Interviewer: The target is Tubby C 2 from Peptoniphilaceae, possibly just one domain of it: MKTLYAKQKVFKLEDHYPITDGDEQAVYQVDQNLKIFGYEVHVSHADGTPAFVVTQELMHFLPTFHVDFENGERMTIKSRISFLKKKIDVEYSDSNLLITGDVWDWDFAIQEGEREVASVTRKFLTWGDTFTLEIFDDDYSDVAVAAMIVIDRLLDIEESAN

The starting binder is a nanobody, numbered sequentially along its chain: QVQLQESGGGLVQAGGSLRLSCAASGSILSDNSAGWYRQAPGKQREFVAISRNGKTYYAGSVKGRFTISRDNAKNTVYLQMNSLEPEDTAVYYCNVYAEYRFYWGQGTQVTVSA

The two are predicted to dock like this:
């Protein structure tokens, strides 16, 4: 079990930013690729080794995101965020995960069946919001970070549509 | 599917230079992530250099001595290694993210003698 932090202010303004532990030590490094016609985020571990890449597949009715992990596995999220939809399906390897809870308020969990493998909450601090990611199963650390990045992008899409 | 072919490794004396090449069999877009990693015997693989989105990043231990570059016309990524030291001895691997997948080369041995 470990806790990771991402500062929302830096997350929105920086092309390159860390996701840190409780001692402010980098655990992941995130590099955004702000293309006019696409969405592509590269994530590496703190030592520089590749972890995964998040991309948006365009020309779909539902926003569609893929996460390509260094080990060759792929995660896919096809969804919109709405107040009526309480669960988001996550295709991962040979199984499905679920994102459950209140995505709009940044209070949600990632589940494998009935087992909660991670949770994400937003914490308000003086200089800006911080995302707190609780990893209950360390094997899902990359998955949880990737899911958080996708949810942030999905919320941006919904805010732009309003 | 992309295949990577590394070359340019070998034996060199301390203070010397080598240039590693990583040629890809498929098209590598100019903004694709491409990088170099190394693994010494008994150690974990470590980051050396990466080129992504027109930016370059280096491990602290090689900054100022190594330079990553690309030749998009030849679909090739290079690592120029100057002022080599015995601790640079390792198998060097090329890594590319292209066509929605990570690809690794087979590695090329670099040995730096005192």
């Amino acid at each position: 079990m470990k806790t990771l932090y991402a500062k929302q202010k830096v997350f929105k303004l920086e092309d390159h930013y860390p996701i840190t532990d409780g001692d402010e030590q980098a655990v992941y490094q995130v590099d955004q690729n702000l293309k006019i016609f696409g969405y592509e985020v590269h994530v590496s571990h703190a030592d520089g080794t590749p972890a995964f890449v998040v991309t948006q597949e365009l020309m779909h009715f539902l926003p569609t995101f893929h996460v390509d992990f260094e080990n060759g596995e792929r995660m896919t999220i096809k969804s919109r965020i709405s107040f009526l939809k309480k669960k988001i399906d996550v295709e991962y390897s040979d199984s499905n995960l679920l994102i459950t809870g209140d995505v709009w308020d940044w209070d949600f969990a990632i589940q494998e069946g009935e087992r909660e493998v991670a949770s994400v909450t937003r914490k308000f601090l003086t200089w800006g919001d911080t995302f707190t990611l609780e990893i209950f199963d360390d094997d899902y650390s990359d998955v949880a970070v990737a899911a958080m990045i996708v949810i942030d992008r999905l919320l941006d899409i919904e805010e732009s549509a309003n | 599917q992309v295949q990577l072919q590394e070359s340019g490794g070998g034996l060199v004396q301390a203070g010397g230079s080598l240039r590693l090449s990583c040629a890809a069999s498929g098209s590598i877009l100019s903004d694709n992530s491409a990088g170099w990693y190394r693994q010494a015997p008994g150690k974990q693989r470590e980051f050396v250099a990466i080129s992504r989105n027109g930016k370059t990043y280096y491990a602290g231990s090689v900054k100022g001595r190594f330079t990553i570059s690309r030749d998009n016309a030849k679909n090739t990524v290079y690592l120029q290694m100057n002022s080599l030291e015995p601790e640079d001895t390792a198998v060097y691997y090329c890594n590319v993210y292209a066509e929605y997948r990570f690809y690794w080369g087979q590695g090329t041995q670099v040995t730096v003698s005192a």

How does it sit?

Designer: The structures are models, and every binding outcome is a prediction drawn from them. In the binder's CDR2, Arg52 and Lys55 form salt bridges with target Asp31 and Asp15, respectively. In CDR3, Tyr97 lies against target His42, Val53 and Asp68, hydrogen bonding to the last, while Phe102 nestles among target Pro50, Phe52, Val53, Phe69 and Glu70. Framework residues Tyr37, Phe47 and Trp104 cover the target loop from Gly48 to Pro50.

Interviewer: What does Lys55Arg do in CDR2?

Designer: Predicted binding is weaker. Arginine gives up lysine's salt bridge to target Asp15, pairing with Asp31 and leaning on His16 instead. Binder Arg45 gains a bridge to target Glu70, but the exchange apparently doesn't pay. We keep the starting design.

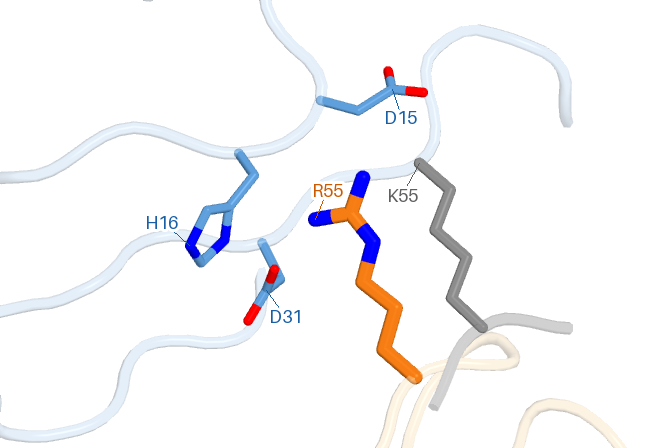
Lys55Arg beside target Asp15, His16 and Asp31, with the old side chain gray, the new one orange and target residues blue. In every panel, a dashed line is a polar contact in that particular model; the text counts only contacts that most of the models share.

Interviewer: And Tyr57Thr, also in CDR2?

Designer: The modelled interaction gets stronger, and this becomes the working design. Tyrosine only grazes target His16 and Asp31, and threonine makes no lasting contact. Shedding a bulky, little-used ring may help, though the contacts don't explain the gain.

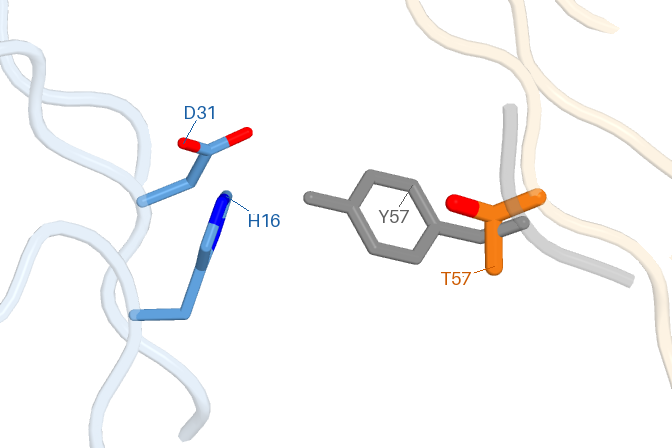
Tyr57Thr with target His16 and Asp31.

Interviewer: What about Asn53Leu in the same loop?

Designer: It outperforms in silico and is carried forward. Asparagine just brushes target Asn33, whereas leucine settles against Asp31, Gln32 and His42 and makes a backbone hydrogen bond to Asn33. Even polar residues offer carbon surfaces, and leucine plausibly has the shape to cover these.

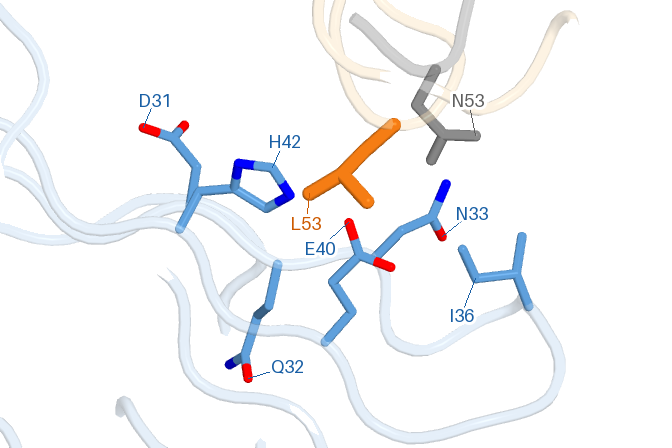
Asn53Leu among target Asp31, Gln32, Asn33 and His42.

Interviewer: How does Lys55Arg fare on this background?

Designer: Predicted binding is essentially unchanged. Arginine now keeps the bridge to target Asp15, adds one to Asp31 and hydrogen bonds to the Gln32 backbone. Its contacts seem to depend on its neighbors, and the extra ones bring no clear benefit here. Lysine stays.

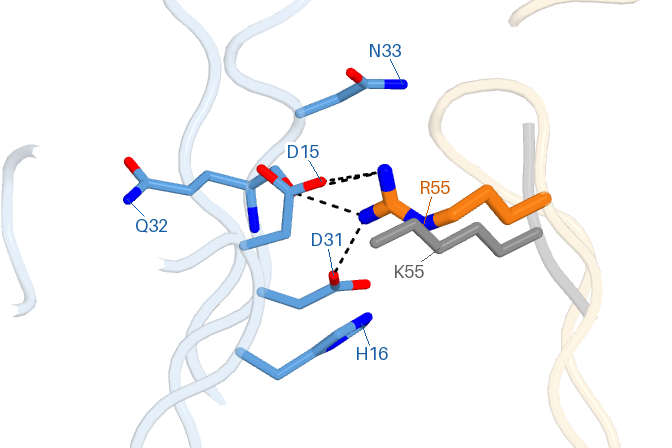
Lys55Arg with target Asp15, Asp31 and Gln32.

Interviewer: And Asn32Arg, in CDR1?

Designer: The predicted effect is neutral, so it isn't adopted. Asparagine has no stable partner, while the longer arginine reaches target Glu40. The cost of pulling charged groups out of water may cancel what that salt bridge offers.

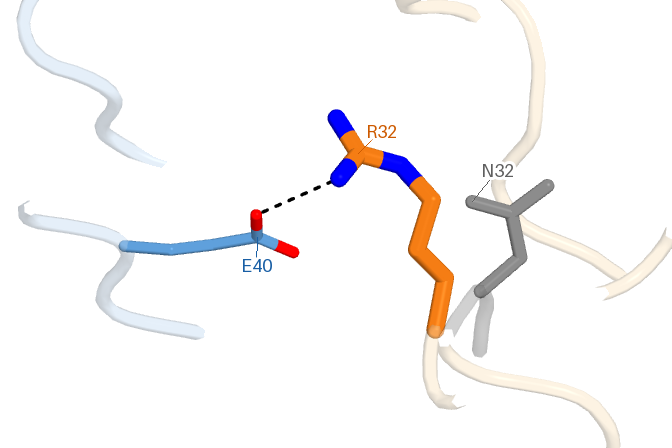
Asn32Arg with target Glu40.

Interviewer: What happens with Tyr97Arg in CDR3?

Designer: It is predicted to destabilize the complex severely, and we keep tyrosine. The ring rests on target Val53 and Asp68 and hydrogen bonds to Asp68. With arginine, the model finds no reliable placement for the binder. A nearby acid is apparently no reason to swap this ring for a positive charge.

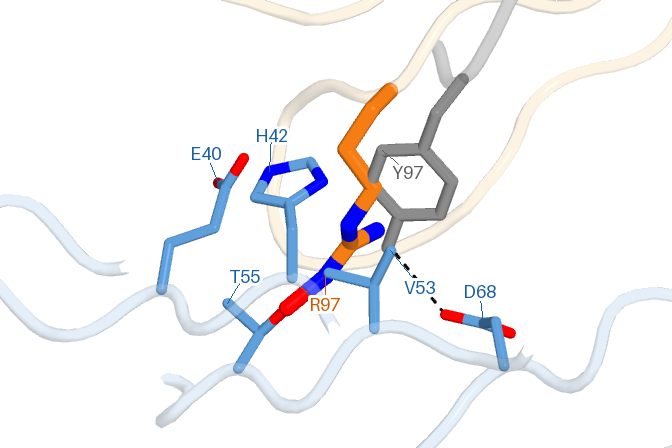
Tyr97Arg near target Val53 and Asp68.

Interviewer: Suppose Ser33Tyr in CDR1 comes with Tyr97Phe and Tyr100His in CDR3?

Designer: That candidate underperforms in silico and is dropped. Phe97 retains the packing but lacks the hydroxyl that bonds to target Asp68. Tyr33 reaches target Pro50 and His100 meets target Arg74, both replacing marginal contacts. Other contacts rearrange, and binder Leu53 loses its backbone bond. The missing hydroxyl may matter, but no edit is isolated.

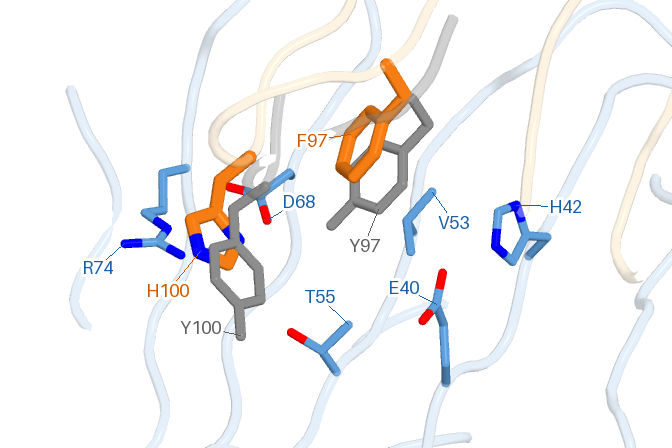
Tyr97Phe and Tyr100His with target Val53, Thr55, Asp68 and Arg74.

Interviewer: How about Leu53Tyr, Tyr97Leu and Tyr100Phe together?

Designer: Predicted binding is much weaker, so none is kept. Tyr53 hydrogen bonds to target His42 and the Glu40 backbone, and Phe100 rests on target Thr55. However, Leu97 holds only target Val53, leaving Asp68, and binder Lys55 loses its salt bridge. The new contacts seem poor compensation, though the blame can't be divided.

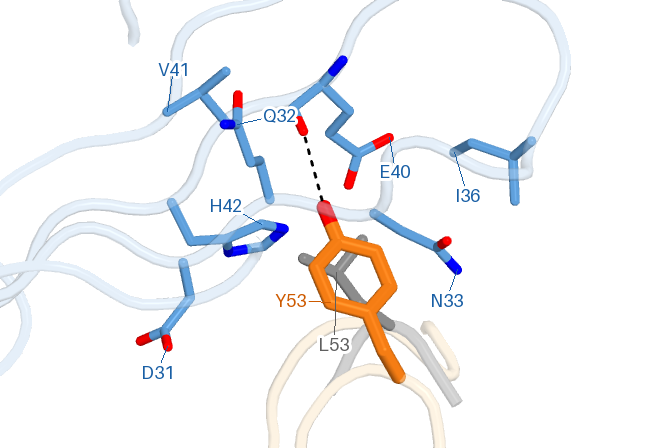
Leu53Tyr with target Asp31, Gln32, Asn33, Glu40 and His42.

Interviewer: What does Arg52Pro do in CDR2?

Designer: The predicted effect is strongly negative, and arginine stays. It lies along target Asp31 and His42 and pairs with the Asp31 charge, while proline holds nothing consistently. Neighboring Leu53 also loses most of its hold, suggesting that Arg52 helps position the loop, or that proline distorts it.

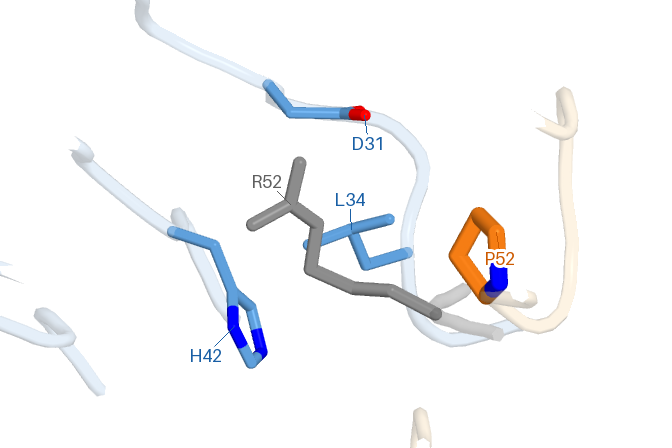
Arg52Pro with target Asp31, Leu34 and His42.

Interviewer: And Leu53Val?

Designer: The modelled interaction gets far weaker, so we keep leucine. Valine sustains none of its contacts with target Asp31, Gln32, Asn33 or His42, and binder Lys55 lets go of target Asp15. Being hydrophobic isn't enough: valine is shorter and branches next to the backbone, so it probably can't reach.

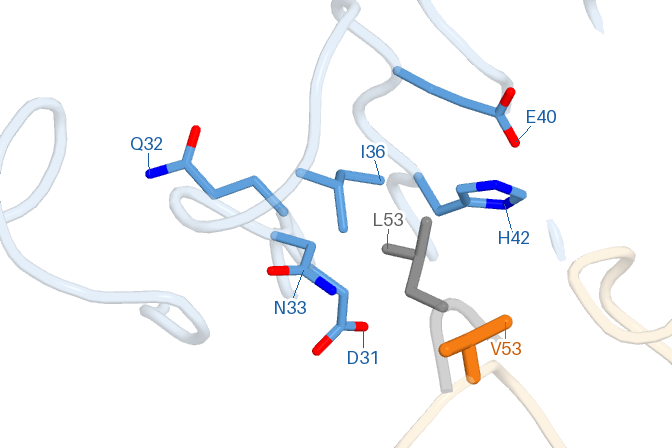
Leu53Val among target Asp31, Gln32, Asn33 and His42.

Interviewer: What about Leu53Asp?

Designer: This underperforms in silico and is set aside. Aspartate only skims target Asn33, and the Lys55 bridge again disappears. It branches like leucine, but its charge likely prefers water to a site flanked by target Asp31 and Glu40.

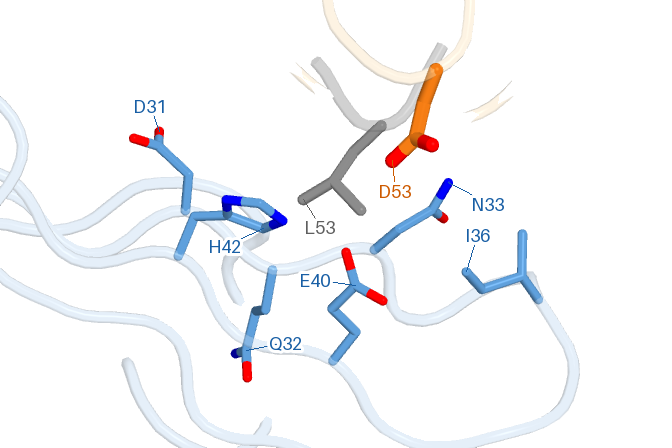
Leu53Asp with target Asp31, Asn33, Glu40 and His42.

Interviewer: What if Arg52Pro is combined with Tyr97Phe and Phe102Tyr?

Designer: The combination is predicted to destabilize the complex greatly and isn't kept. Tyr102 preserves phenylalanine's contacts and adds a hydrogen bond to the target's Phe52 backbone. But Phe97 cannot hydrogen bond to target Asp68, and Pro52 trades the salt bridge for contact with target Leu34. Proline is a likely contributor, given its predicted effect alone.

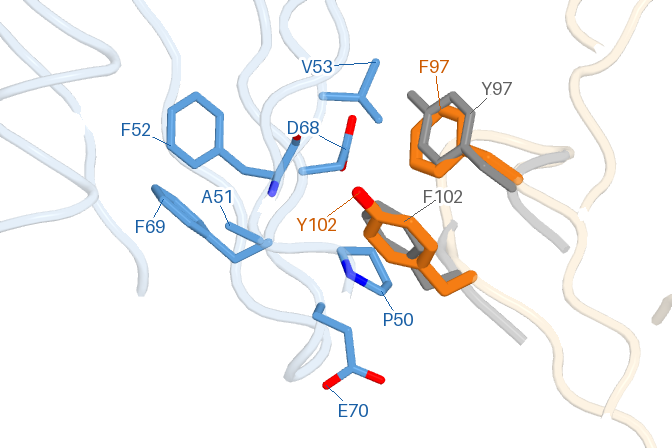
Phe102Tyr and Tyr97Phe with target Pro50, Phe52, Val53, Asp68 and Glu70.

Interviewer: How does Arg52Phe fare?

Designer: Predicted binding is far weaker, and the working design stands. Phenylalanine still touches target Asp31 and His42, but the salt bridge is gone and binder Leu53 slips off His42. Together with the proline result, that suggests this position needs arginine's charge as well as its bulk.

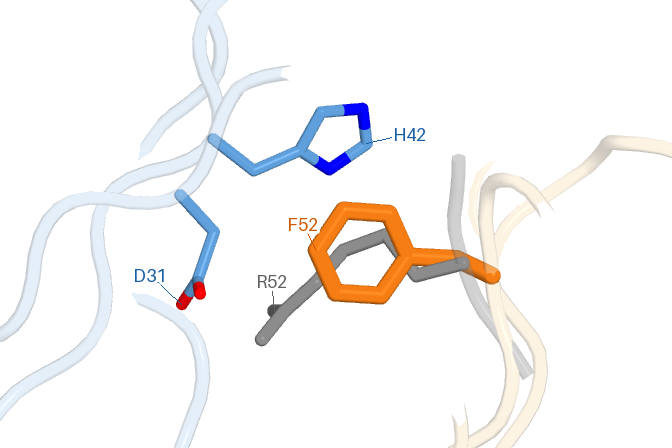
Arg52Phe with target Asp31 and His42.

Interviewer: And Lys55Met with Tyr100Trp and Phe102Tyr?

Designer: The candidate underperforms badly in silico and is discarded. Uncharged Met55 rests on target His16 instead of pairing with Asp15. Trp100, like the tyrosine before it, hardly engages the target, and Tyr102 again adds its bond to the Phe52 backbone. The lost charge is a plausible cause, but Tyr102 is never assessed alone.

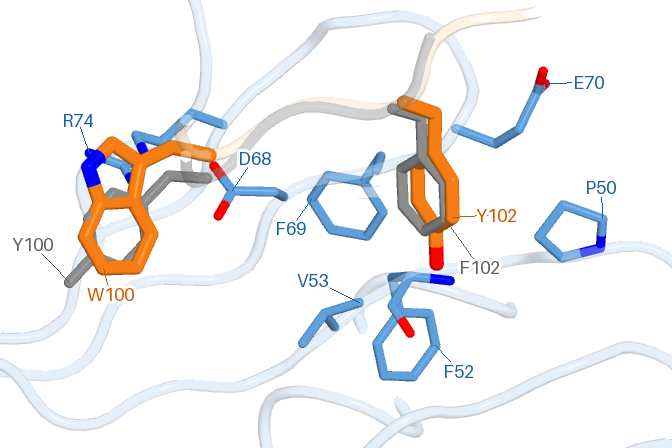
Phe102Tyr and Tyr100Trp with target Pro50, Phe52, Asp68 and Arg74.

Interviewer: What about the binder's Asp31Leu in CDR1, with Asn32Arg and Lys55Arg?

Designer: The modelled interaction gets stronger, and all three enter the working design. Arg32 pairs with target Glu40. Arg55 bridges target Asp15 and Asp31 and hydrogen bonds to the Gln32 backbone. Binder position 31 has no persistent contact either way, though removing its negative charge may suit this acidic surface. Neither arginine helps alone, so the gain could come from Leu31 or from the combination.

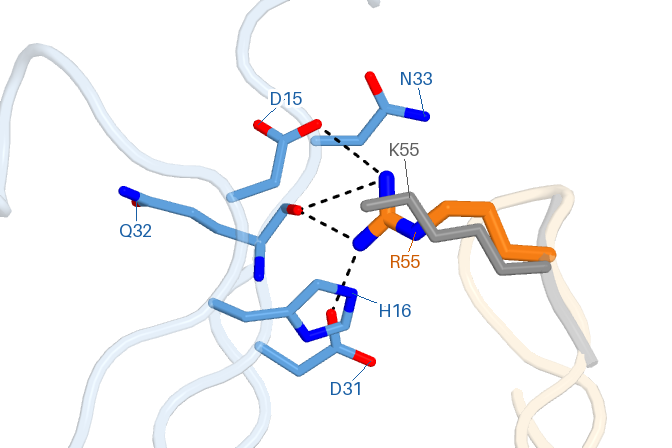
Lys55Arg with target Asp15, Asp31 and Gln32.

Interviewer: And Arg55Tyr, Tyr97Gly and Phe102Ala together?

Designer: The predicted effect is sharply negative, so the working design is unchanged. These edits remove the salt bridges at binder position 55 and both CDR3 rings around target Val53. No dependable binding arrangement emerges, so their separate costs are unknown.

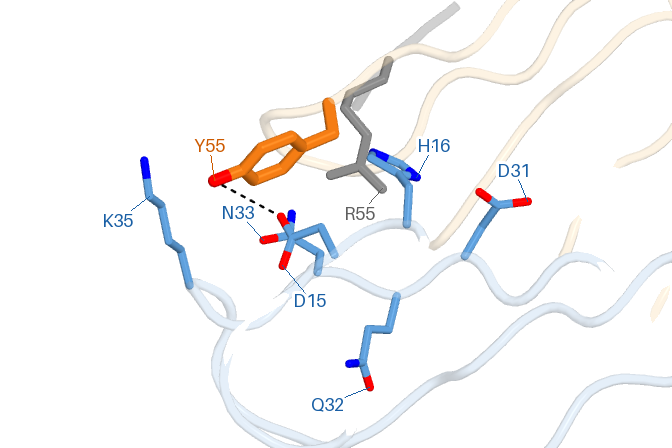
Arg55Tyr near target Asp15, Asp31 and Gln32.

Interviewer: Which design comes out best?

Designer: The one carrying Asp31Leu, Asn32Arg, Asn53Leu, Lys55Arg and Tyr57Thr. Its interface is modelled confidently, and predicted binding is much stronger than at the start. Its sequence is: QVQLQESGGGLVQAGGSLRLSCAASGSILSLRSAGWYRQAPGKQREFVAISRLGRTTYAGSVKGRFTISRDNAKNTVYLQMNSLEPEDTAVYYCNVYAEYRFYWGQGTQVTVSA

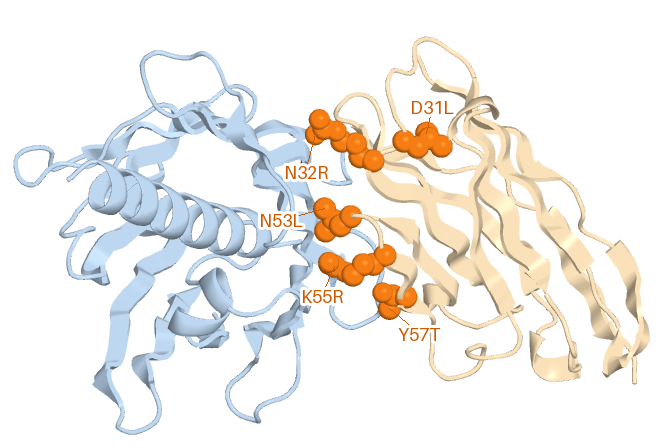
The final complex, with the target pale blue, the binder pale orange and side chains that differ from the start as orange spheres.

Interviewer: So what does this target want from a binder?

Designer: The predictions favor positive charge facing its acids: Arg52 at target Asp31, and lysine or arginine at binder position 55 near target Asp15. Between them, Leu53 fits against target Gln32 and His42. Arg32 opposite target Glu40 is favored only in combination, with Leu31 and Arg55, and threonine is preferred to tyrosine at position 57.

Around target Pro50, Val53 and Asp68, the predictions favor retaining the aromatics: Tyr97 with its hydrogen bond, Phe102, and framework Tyr37, Phe47 and Trp104. They argue against proline or phenylalanine at binder position 52, valine or aspartate at 53, and arginine at 97. They also caution against counting on an added salt bridge or hydrogen bond, especially when established contacts are lost alongside it.